Substitutions in a minibinder against a Roseateles leucine rich repeat variant

Target sequence: MICSAEEFARLRISQIPAEQERAGSDDAPADVWLAVIERYPDMREWVANNKTVPLEVLDRLANDPSTAVRYTVAGKRKLSQDLQRALMRDPDSSVRHALACNAKCDTAVLAELTSDEEPFVSDAAKKRLQVRSGAL

Starting binder sequence: MSRYEIYKIIKSLYKINPGDEKIKKVFEAHEKLKDDDDDDDDDFFEKLFKKFAEIIGLSEEEQEEYERYGDYHRNYAAVVAILIIRFFRKRR

Predicted complex (target, then binder):
Amino acid sequence: MICSAEEFARLRISQIPAEQERAGSDDAPADVWLAVIERYPDMREWVANNKTVPLEVLDRLANDPSTAVRYTVAGKRKLSQDLQRALMRDPDSSVRHALACNAKCDTAVLAELTSDEEPFVSDAAKKRLQVRSGAL
Amino acid sequence: MSRYEIYKIIKSLYKINPGDEKIKKVFEAHEKLKDDDDDDDDDFFEKLFKKFAEIIGLSEEEQEEYERYGDYHRNYAAVVAILIIRFFRKRR
Repeated sequence: MICSAEEFARLRISQIPAEQERAGSDDAPADVWLAVIERYPDMREWVANNKTVPLEVLDRLANDPSTAVRYTVAGKRKLSQDLQRALMRDPDSSVRHALACNAKCDTAVLAELTSDEEPFVSDAAKKRLQVRSGAL
Repeated sequence: MSRYEIYKIIKSLYKINPGDEKIKKVFEAHEKLKDDDDDDDDDFFEKLFKKFAEIIGLSEEEQEEYERYGDYHRNYAAVVAILIIRFFRKRR
């Protein structure tokens, strides 16, 4: 468990592989994650990348000015339907593409992405929706 | 290297090299790669490496050498980057 924003920051920049792995895999209290976001803005992508980060923190990061952060959020498996609807309207096609490729993207959201103006997004959404239809 | 950084590289290669079948397969493999709830970041890049090695046609000896490096350093993102530089940055 990561117990402070300082500990996360140290683990993330460590040259010891096991410590970098902890930054990606260890859980932490939500207030520790929020403290990282406030005090270490250059590490927000790595907060989003951590596999244990709770939905309330992902909601915060979905509005980050960095495309890298929002891209990482769009790939998460625990996105709420409201968060998915926000991300499907993201101005950057990379974020919408990540959502279209996300196996946990809600079917209604995926269906809307099939009409996306960017072919990378609409084609990915069509392929994923086709797989789901065949699984019925 | 982050997941977003590798995505941008692969997408750029695909856009710049229309008609390159290996680059198209790399792009499609990246799109389809499942992110398992139990996987850490290095597991994701290890899976990506294995798909790229298959598409490139690495010999068993070549693949084992890259795997030794990736396993020892726990850094398959670096291995994927090396493969891209060596095998998808073609000279004219």

The target was a leucine rich repeat variant from an unclassified Roseateles, and the site was a mostly helical surface. The first helix of the 92-residue binder laid Tyr4 and Tyr7 around target Tyr71, and Lys11, Tyr14 and Lys15 against target Phe120. From its second helix, Phe27 and Glu31 met target His97, with Glu31 also reaching target Lys127. An acidic binder loop ran past target Lys51 and Arg77, while binder Arg74 paired with target Glu21.

Binding was never measured, and all structures and outcomes described here came from computational prediction. Each mutant was made from, and compared with, the baseline: the best design up to that point.

1. Arginine in place of binder Tyr4, with asparagine in place of Lys11, gave a large predicted loss. Tyr4 had rested on target Thr67, Ala68 and Tyr71, and Lys11 on target Phe120. A charged arginine may suit that uncharged patch poorly, but the mutant could not be placed reliably, and neither substitution was tested alone.

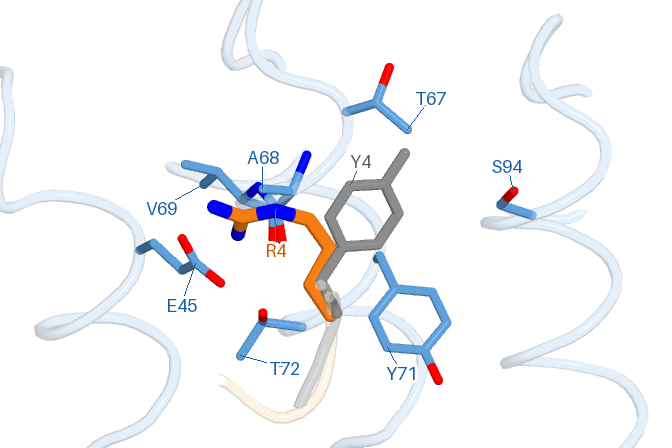
Arginine (orange) in place of binder Tyr4 (gray), overlaid on the baseline pose, with target residues including Thr67, Ala68 and Tyr71 in blue. Each close-up shows one of several predicted models, with close polar atoms joined by dashes; only those that persist from model to model count as bonds in the text.

2. With phenylalanine in place of Tyr7 and glycine in place of Arg74, the binder was predicted to bind worse. The new ring still lay against target Tyr71, Ser94 and His97 but, lacking a hydroxyl, made no hydrogen bond to His97. Glycine gave up the contact with target Pro17 and the salt bridge to Glu21. Either missing polar interaction could have mattered.

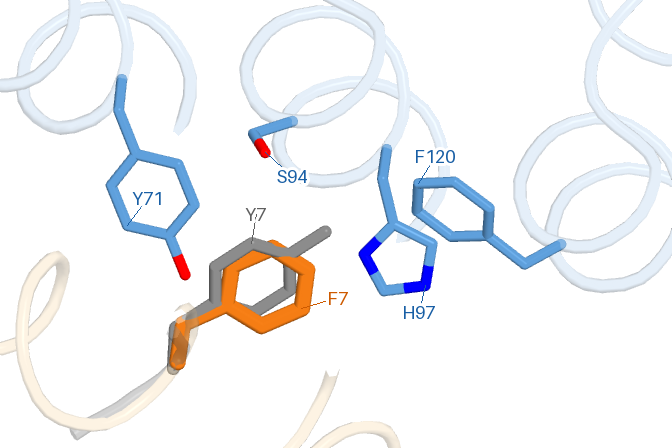
Phenylalanine in place of binder Tyr7, beside target Tyr71, Ser94, His97 and Phe120.

3. Tyrosine in place of binder Phe27 and glutamine in place of His30 brought a large predicted loss. Tyr27 kept target Phe120 but left His97, and Gln30 lost a marginal contact with target Tyr71. These small changes did not explain so large an effect.

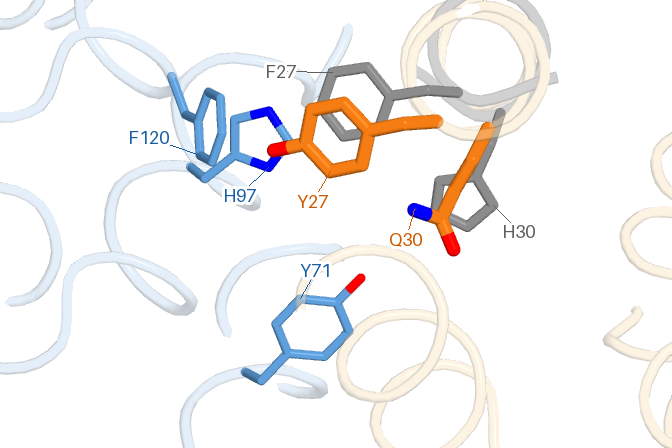
Tyrosine and glutamine in place of binder Phe27 and His30, with target Tyr71, His97 and Phe120.

4. A mutant with tyrosine in place of Arg3 and methionine in place of Tyr4 was predicted to bind much worse. Its position on the target was uncertain. Arg3 had only grazed target Asn49 and Tyr71, so removal of the well-seated Tyr4 ring was a plausible cause, although a bulky ring at position 3 may also have interfered.

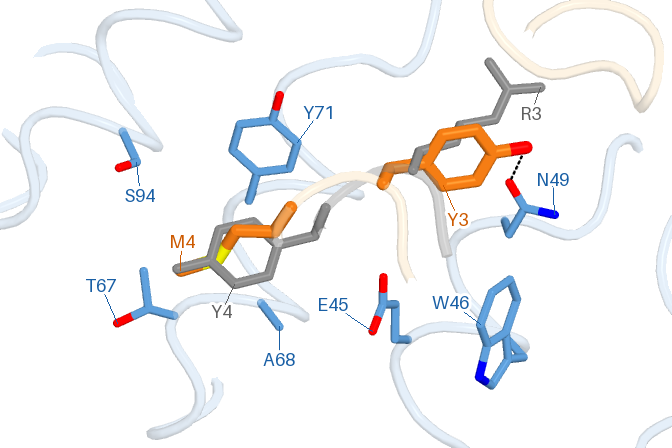
Tyrosine and methionine in place of binder Arg3 and Tyr4, near target Asn49, Thr67, Ala68 and Tyr71.

5. Glutamine in place of binder Asp37, together with threonine in place of Arg74, led to a predicted loss. Gln37 touched target Gly75 instead of pairing with Arg77, and Thr74 merely brushed target Pro17, with no bridge to Glu21. Binder Asp38 came against target Arg77, apparently without making up for the lost charge pairing.

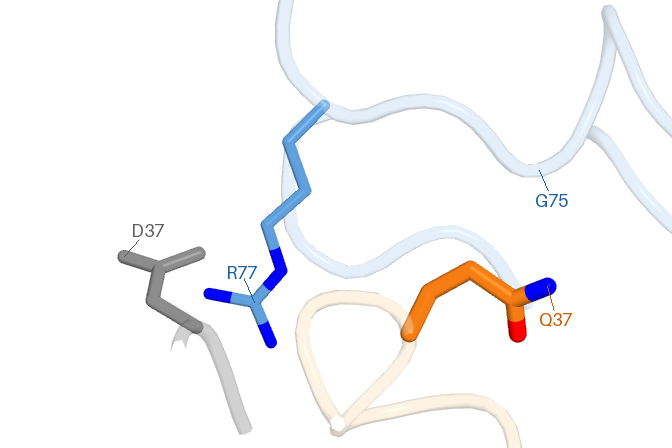
Glutamine in place of binder Asp37, by target Gly75 and Arg77, with the old binder overlaid on the new pose.

6. Isoleucine in place of binder Tyr7 and tryptophan in place of Tyr14 produced a large predicted loss. No dependable complex emerged. Tyr7 had fitted against target Tyr71, Ser94 and His97, and Tyr14 against target Phe120. Isoleucine offers neither a flat ring nor a hydrogen-bonding side chain, which may have mattered, as may the added bulk at position 14.

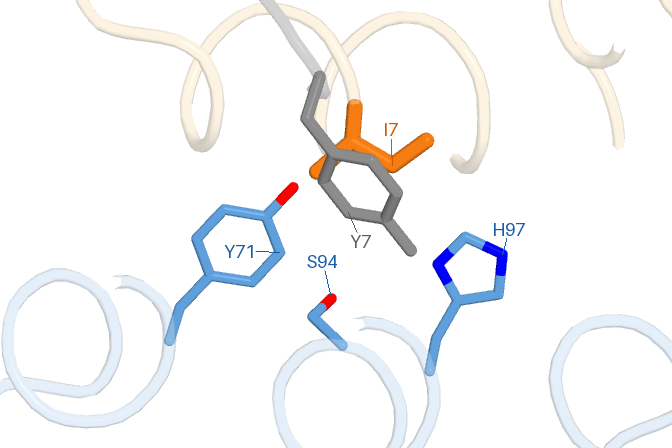
Isoleucine in place of binder Tyr7, with target Tyr71, Ser94 and His97.

7. Given alanine in place of Tyr7 and phenylalanine in place of Glu31, the binder was predicted to bind far worse. Both original side chains had hydrogen-bonded to target His97, and Glu31 had formed a salt bridge with target Lys127. Neither replacement can make those bonds, a likely reason for the loss, though the new arrangement was too uncertain to interpret.

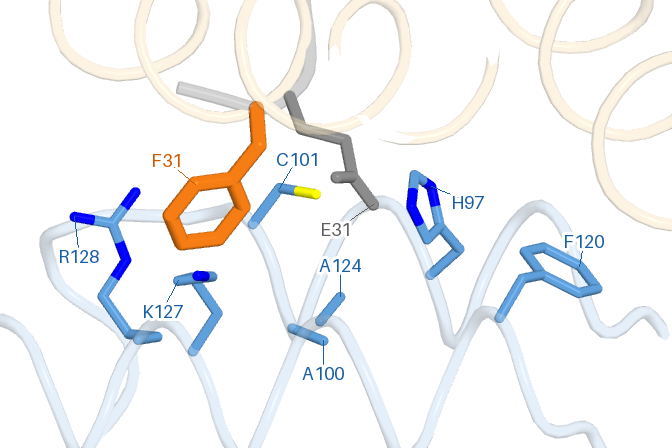
Phenylalanine in place of binder Glu31, among target His97, Cys101, Phe120 and Lys127.

8. Arginine in place of binder Lys8 and leucine in place of Phe27 resulted in a predicted loss. Position 8 lost only a faint contact with target Ser94, while Leu27 kept target His97 but not Phe120. Binder Glu31 also exchanged its hold on target His97 and Lys127 for a hydrogen bond to Tyr71, so part of the cost may have been indirect.

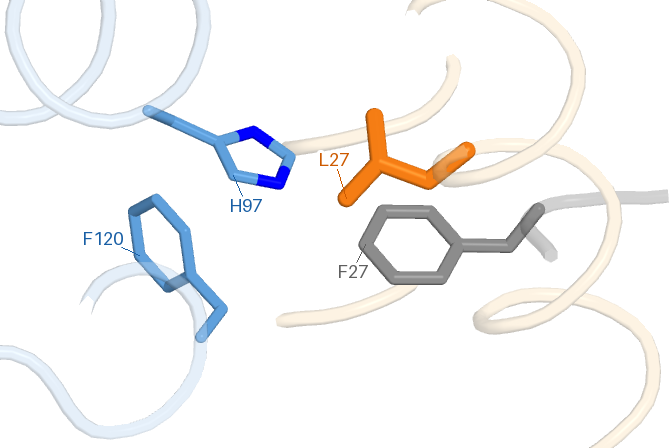
Leucine in place of binder Phe27, next to target His97 and Phe120.

9. For aspartate in place of binder Glu31 and tryptophan in place of Asp40, the predicted loss was large. Asp31 still hydrogen-bonded to target His97 and touched Cys101, but no longer nestled against His97 or paired with Lys127, suggesting that the shorter acid lacked reach. Trp40 removed a like charge near target Glu21 but only skimmed Asn49.

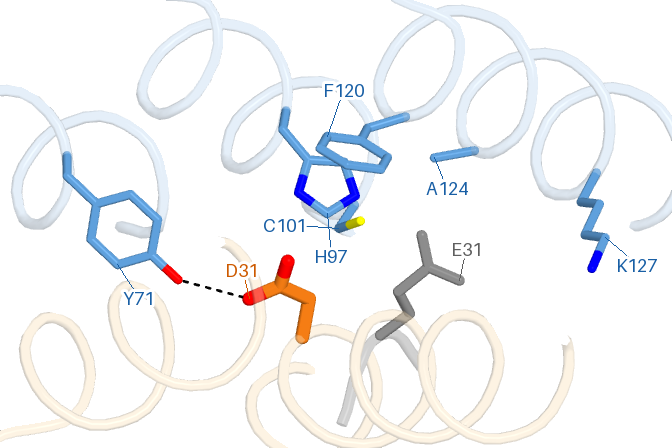
Aspartate in place of binder Glu31, with target His97, Cys101 and Lys127.

10. The mutant with glutamine in place of Arg3 and phenylalanine in place of Asp42 was predicted to bind better and became the baseline. Direct contacts did not explain why: Gln3 stayed at the fringe of target Asn49 and Tyr71, and position 42 had no lasting partner before or after. Elsewhere, binder Lys34 gained contact with target Cys101. In this baseline, binder Asp35 paired with target Arg128, and binder Asp41 hydrogen-bonded to target Asn49.

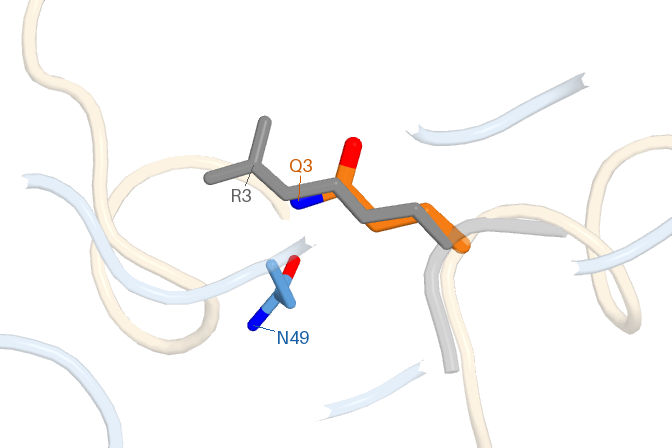
Glutamine in place of binder Arg3, near target Asn49.

11. Tryptophan in place of binder Asp35 and isoleucine in place of Asp41 gave a predicted loss against the new baseline. Trp35 settled on target Tyr71, Ala98 and Cys101, and Ile41 on target Trp46 and Asn49. This nonpolar contact apparently did not repay the loss of the aspartates' bonds to target Arg128 and Asn49, or of binder Lys34's contact with target Cys101.

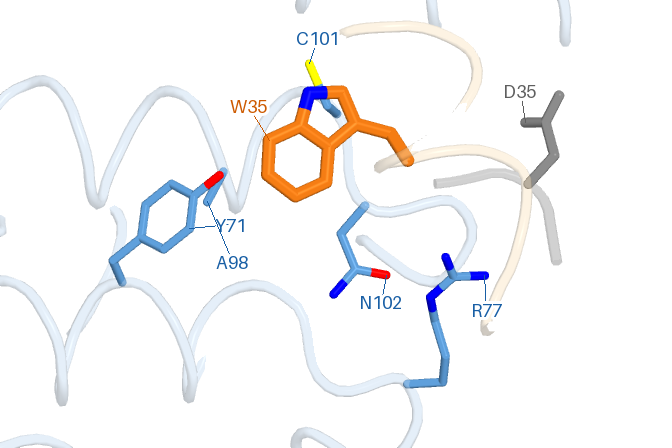
Tryptophan in place of binder Asp35, by target Tyr71, Ala98 and Cys101, with the old binder overlaid on the new pose.

12. Tryptophan in place of binder Tyr7 and histidine in place of Asp41 left predicted binding about the same, and the baseline stood. Trp7 kept the tyrosine's neighbors, added target Phe120, and hydrogen-bonded to Ser94 instead of His97. His41 traded the bond to target Asn49 for contact with Trp46. Position 7 seemed to accept another aromatic hydrogen-bond donor.

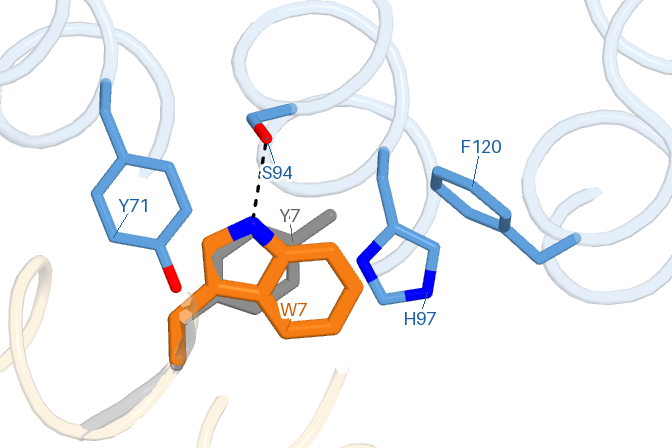
Tryptophan in place of binder Tyr7, among target Tyr71, Ser94, His97 and Phe120.

13. With tryptophan in place of both Asp37 and Asp38, the binder was predicted to bind worse. A salt bridge to target Arg77 and a backbone hydrogen bond to target Lys51 gave way to glancing contacts, and binder Glu31 lost its bridge to target Lys127. Small acids probably suited these basic residues better than large neutral rings did.

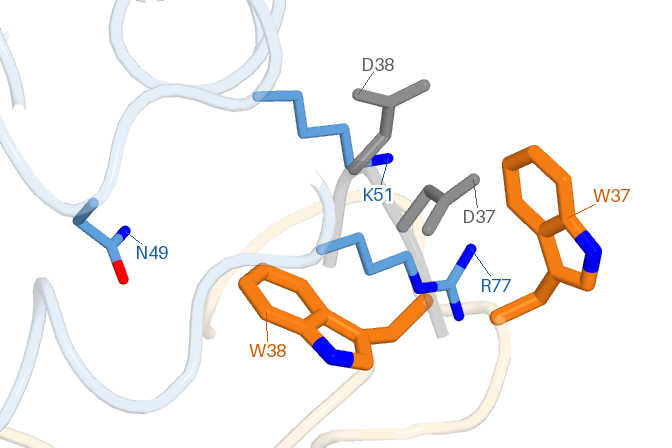
Tryptophans in place of binder Asp37 and Asp38, by target Asn49, Lys51 and Arg77, with the old binder overlaid on the new pose.

14. Leucine in place of binder Tyr4 and tryptophan in place of Asp35 yielded a predicted loss. Leu4 retained the tyrosine's partners, while Trp35 gave up the bridge to target Arg128 for contact with Gly75 and Cys101 and a backbone hydrogen bond to Arg77. Binder Ser2 let go of target Glu45 and Trp46, and binder Tyr7 lost its bond to target His97, perhaps because the first helix sat differently.

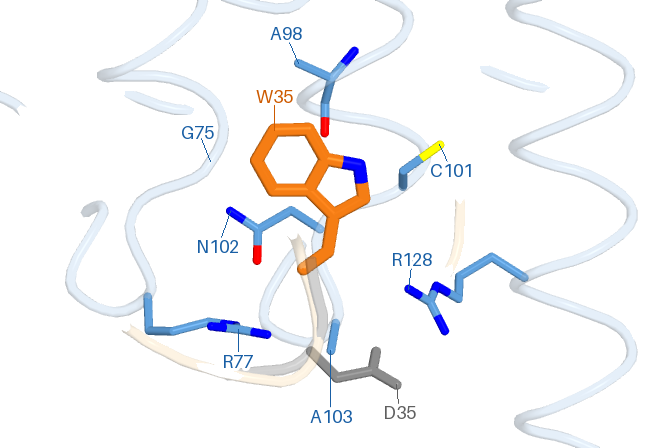
Tryptophan in place of binder Asp35, by target Gly75, Arg77, Cys101 and Arg128, with the old binder overlaid on the new pose.

15. Leucine in place of binder Ile9 and methionine in place of Lys11 made no clear difference to predicted binding and were not kept. Position 9 stayed off the interface. Met11 lost a hydrogen bond to target Ser94 but still leaned on Phe120, suggesting that the lysine's aliphatic stem mattered more than its charge.

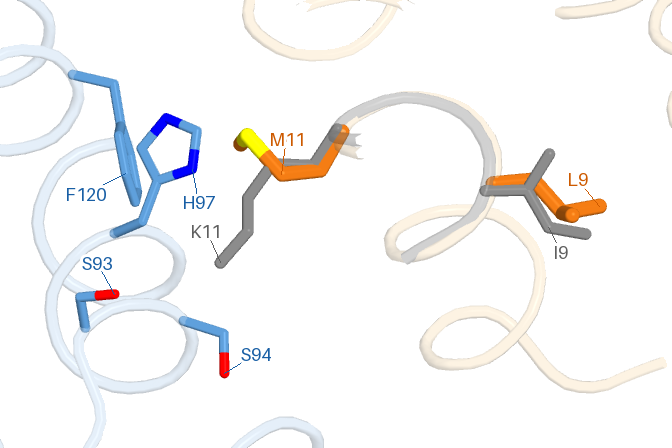
Leucine and methionine in place of binder Ile9 and Lys11, with target Ser93, Ser94, His97 and Phe120.

16. After glutamine was put in place of binder Glu28 and serine in place of Asp39, predicted binding was essentially unchanged, and the baseline remained. Position 28 hardly reached target Lys127 in either form, and position 39 had no consistent partner, so these two charges seemed dispensable.

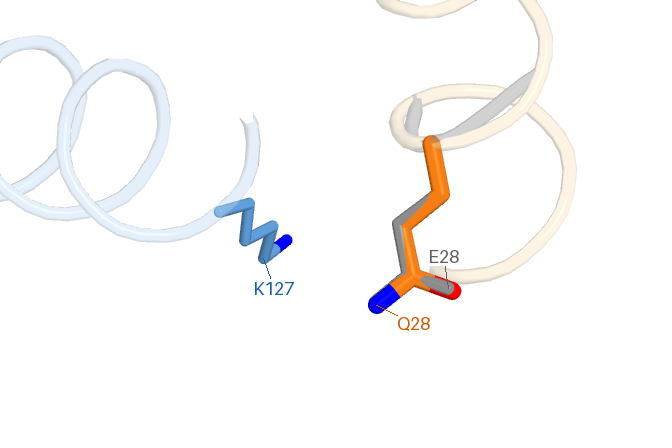
Glutamine in place of binder Glu28, near target Lys127.

17. Methionine in place of binder Lys34 and phenylalanine in place of Asp35 gave a predicted gain and were carried forward. Met34 kept target Cys101 and added Tyr71, His97 and a backbone hydrogen bond to Arg128. Phe35 lay against target Tyr71, Gly75, Ala98 and Asn102, its backbone bonding to that of Ala103. Binder Asp36 took over the salt bridge to target Arg128, although binder Asp37 lost its bridge to target Arg77. The pair probably helped by covering a largely nonpolar patch while Arg128 kept an acidic partner.

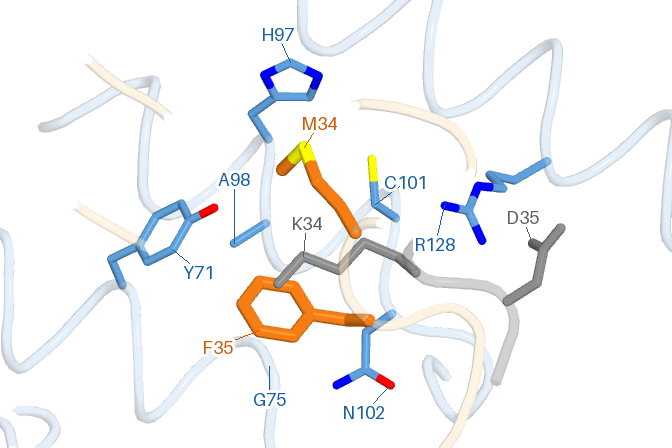
Methionine and phenylalanine in place of binder Lys34 and Asp35, by target Tyr71, Ala98, Cys101 and Arg128, with the old binder overlaid on the new pose.

Mutant 17 was the best design overall, carrying Gln3, Met34, Phe35 and Phe42. It was predicted to bind far better than the starting binder, and its interface was modelled with confidence.

Final binder sequence: MSQYEIYKIIKSLYKINPGDEKIKKVFEAHEKLMFDDDDDDFDFFEKLFKKFAEIIGLSEEEQEEYERYGDYHRNYAAVVAILIIRFFRKRR

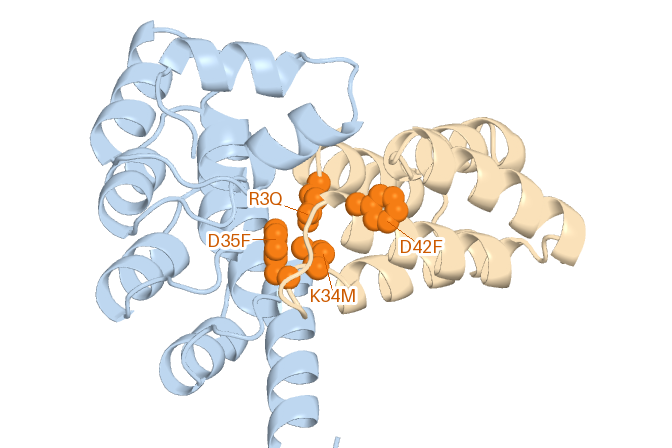
The final complex, with the target in pale blue, the binder in pale orange and the side chains that differ from the start as orange spheres.

The predictions favored aromatic binder residues around target Tyr71 and His97: tyrosine at position 4, and a hydrogen-bonding ring, tyrosine or tryptophan, at 7. Target Phe120 was covered by binder Tyr14, Lys15, Phe27 and a long side chain, lysine or methionine, at 11. Binder position 31 favored glutamate, which was long enough to engage both target His97 and Lys127. In the binder's loop, the preferred combination was Met34 and Phe35 on the patch around target Tyr71, Ala98 and Cys101, followed by Asp36 and Asp38 facing target Arg128 and Lys51. Binder Ser2, Asp41 and Arg74 added polar links to target Glu45, Asn49 and Glu21.

The predictions went against mutants that removed the ring at binder position 4 or 7, replaced Phe27, Glu31 or Arg74, or put tryptophan into the acidic loop, even where it added contact. Because substitutions always came in pairs, each preference at a single position remained an inference. Overall, the favored binder covered the center of the site with fitted aromatic and nonpolar side chains while keeping opposite charges paired around it.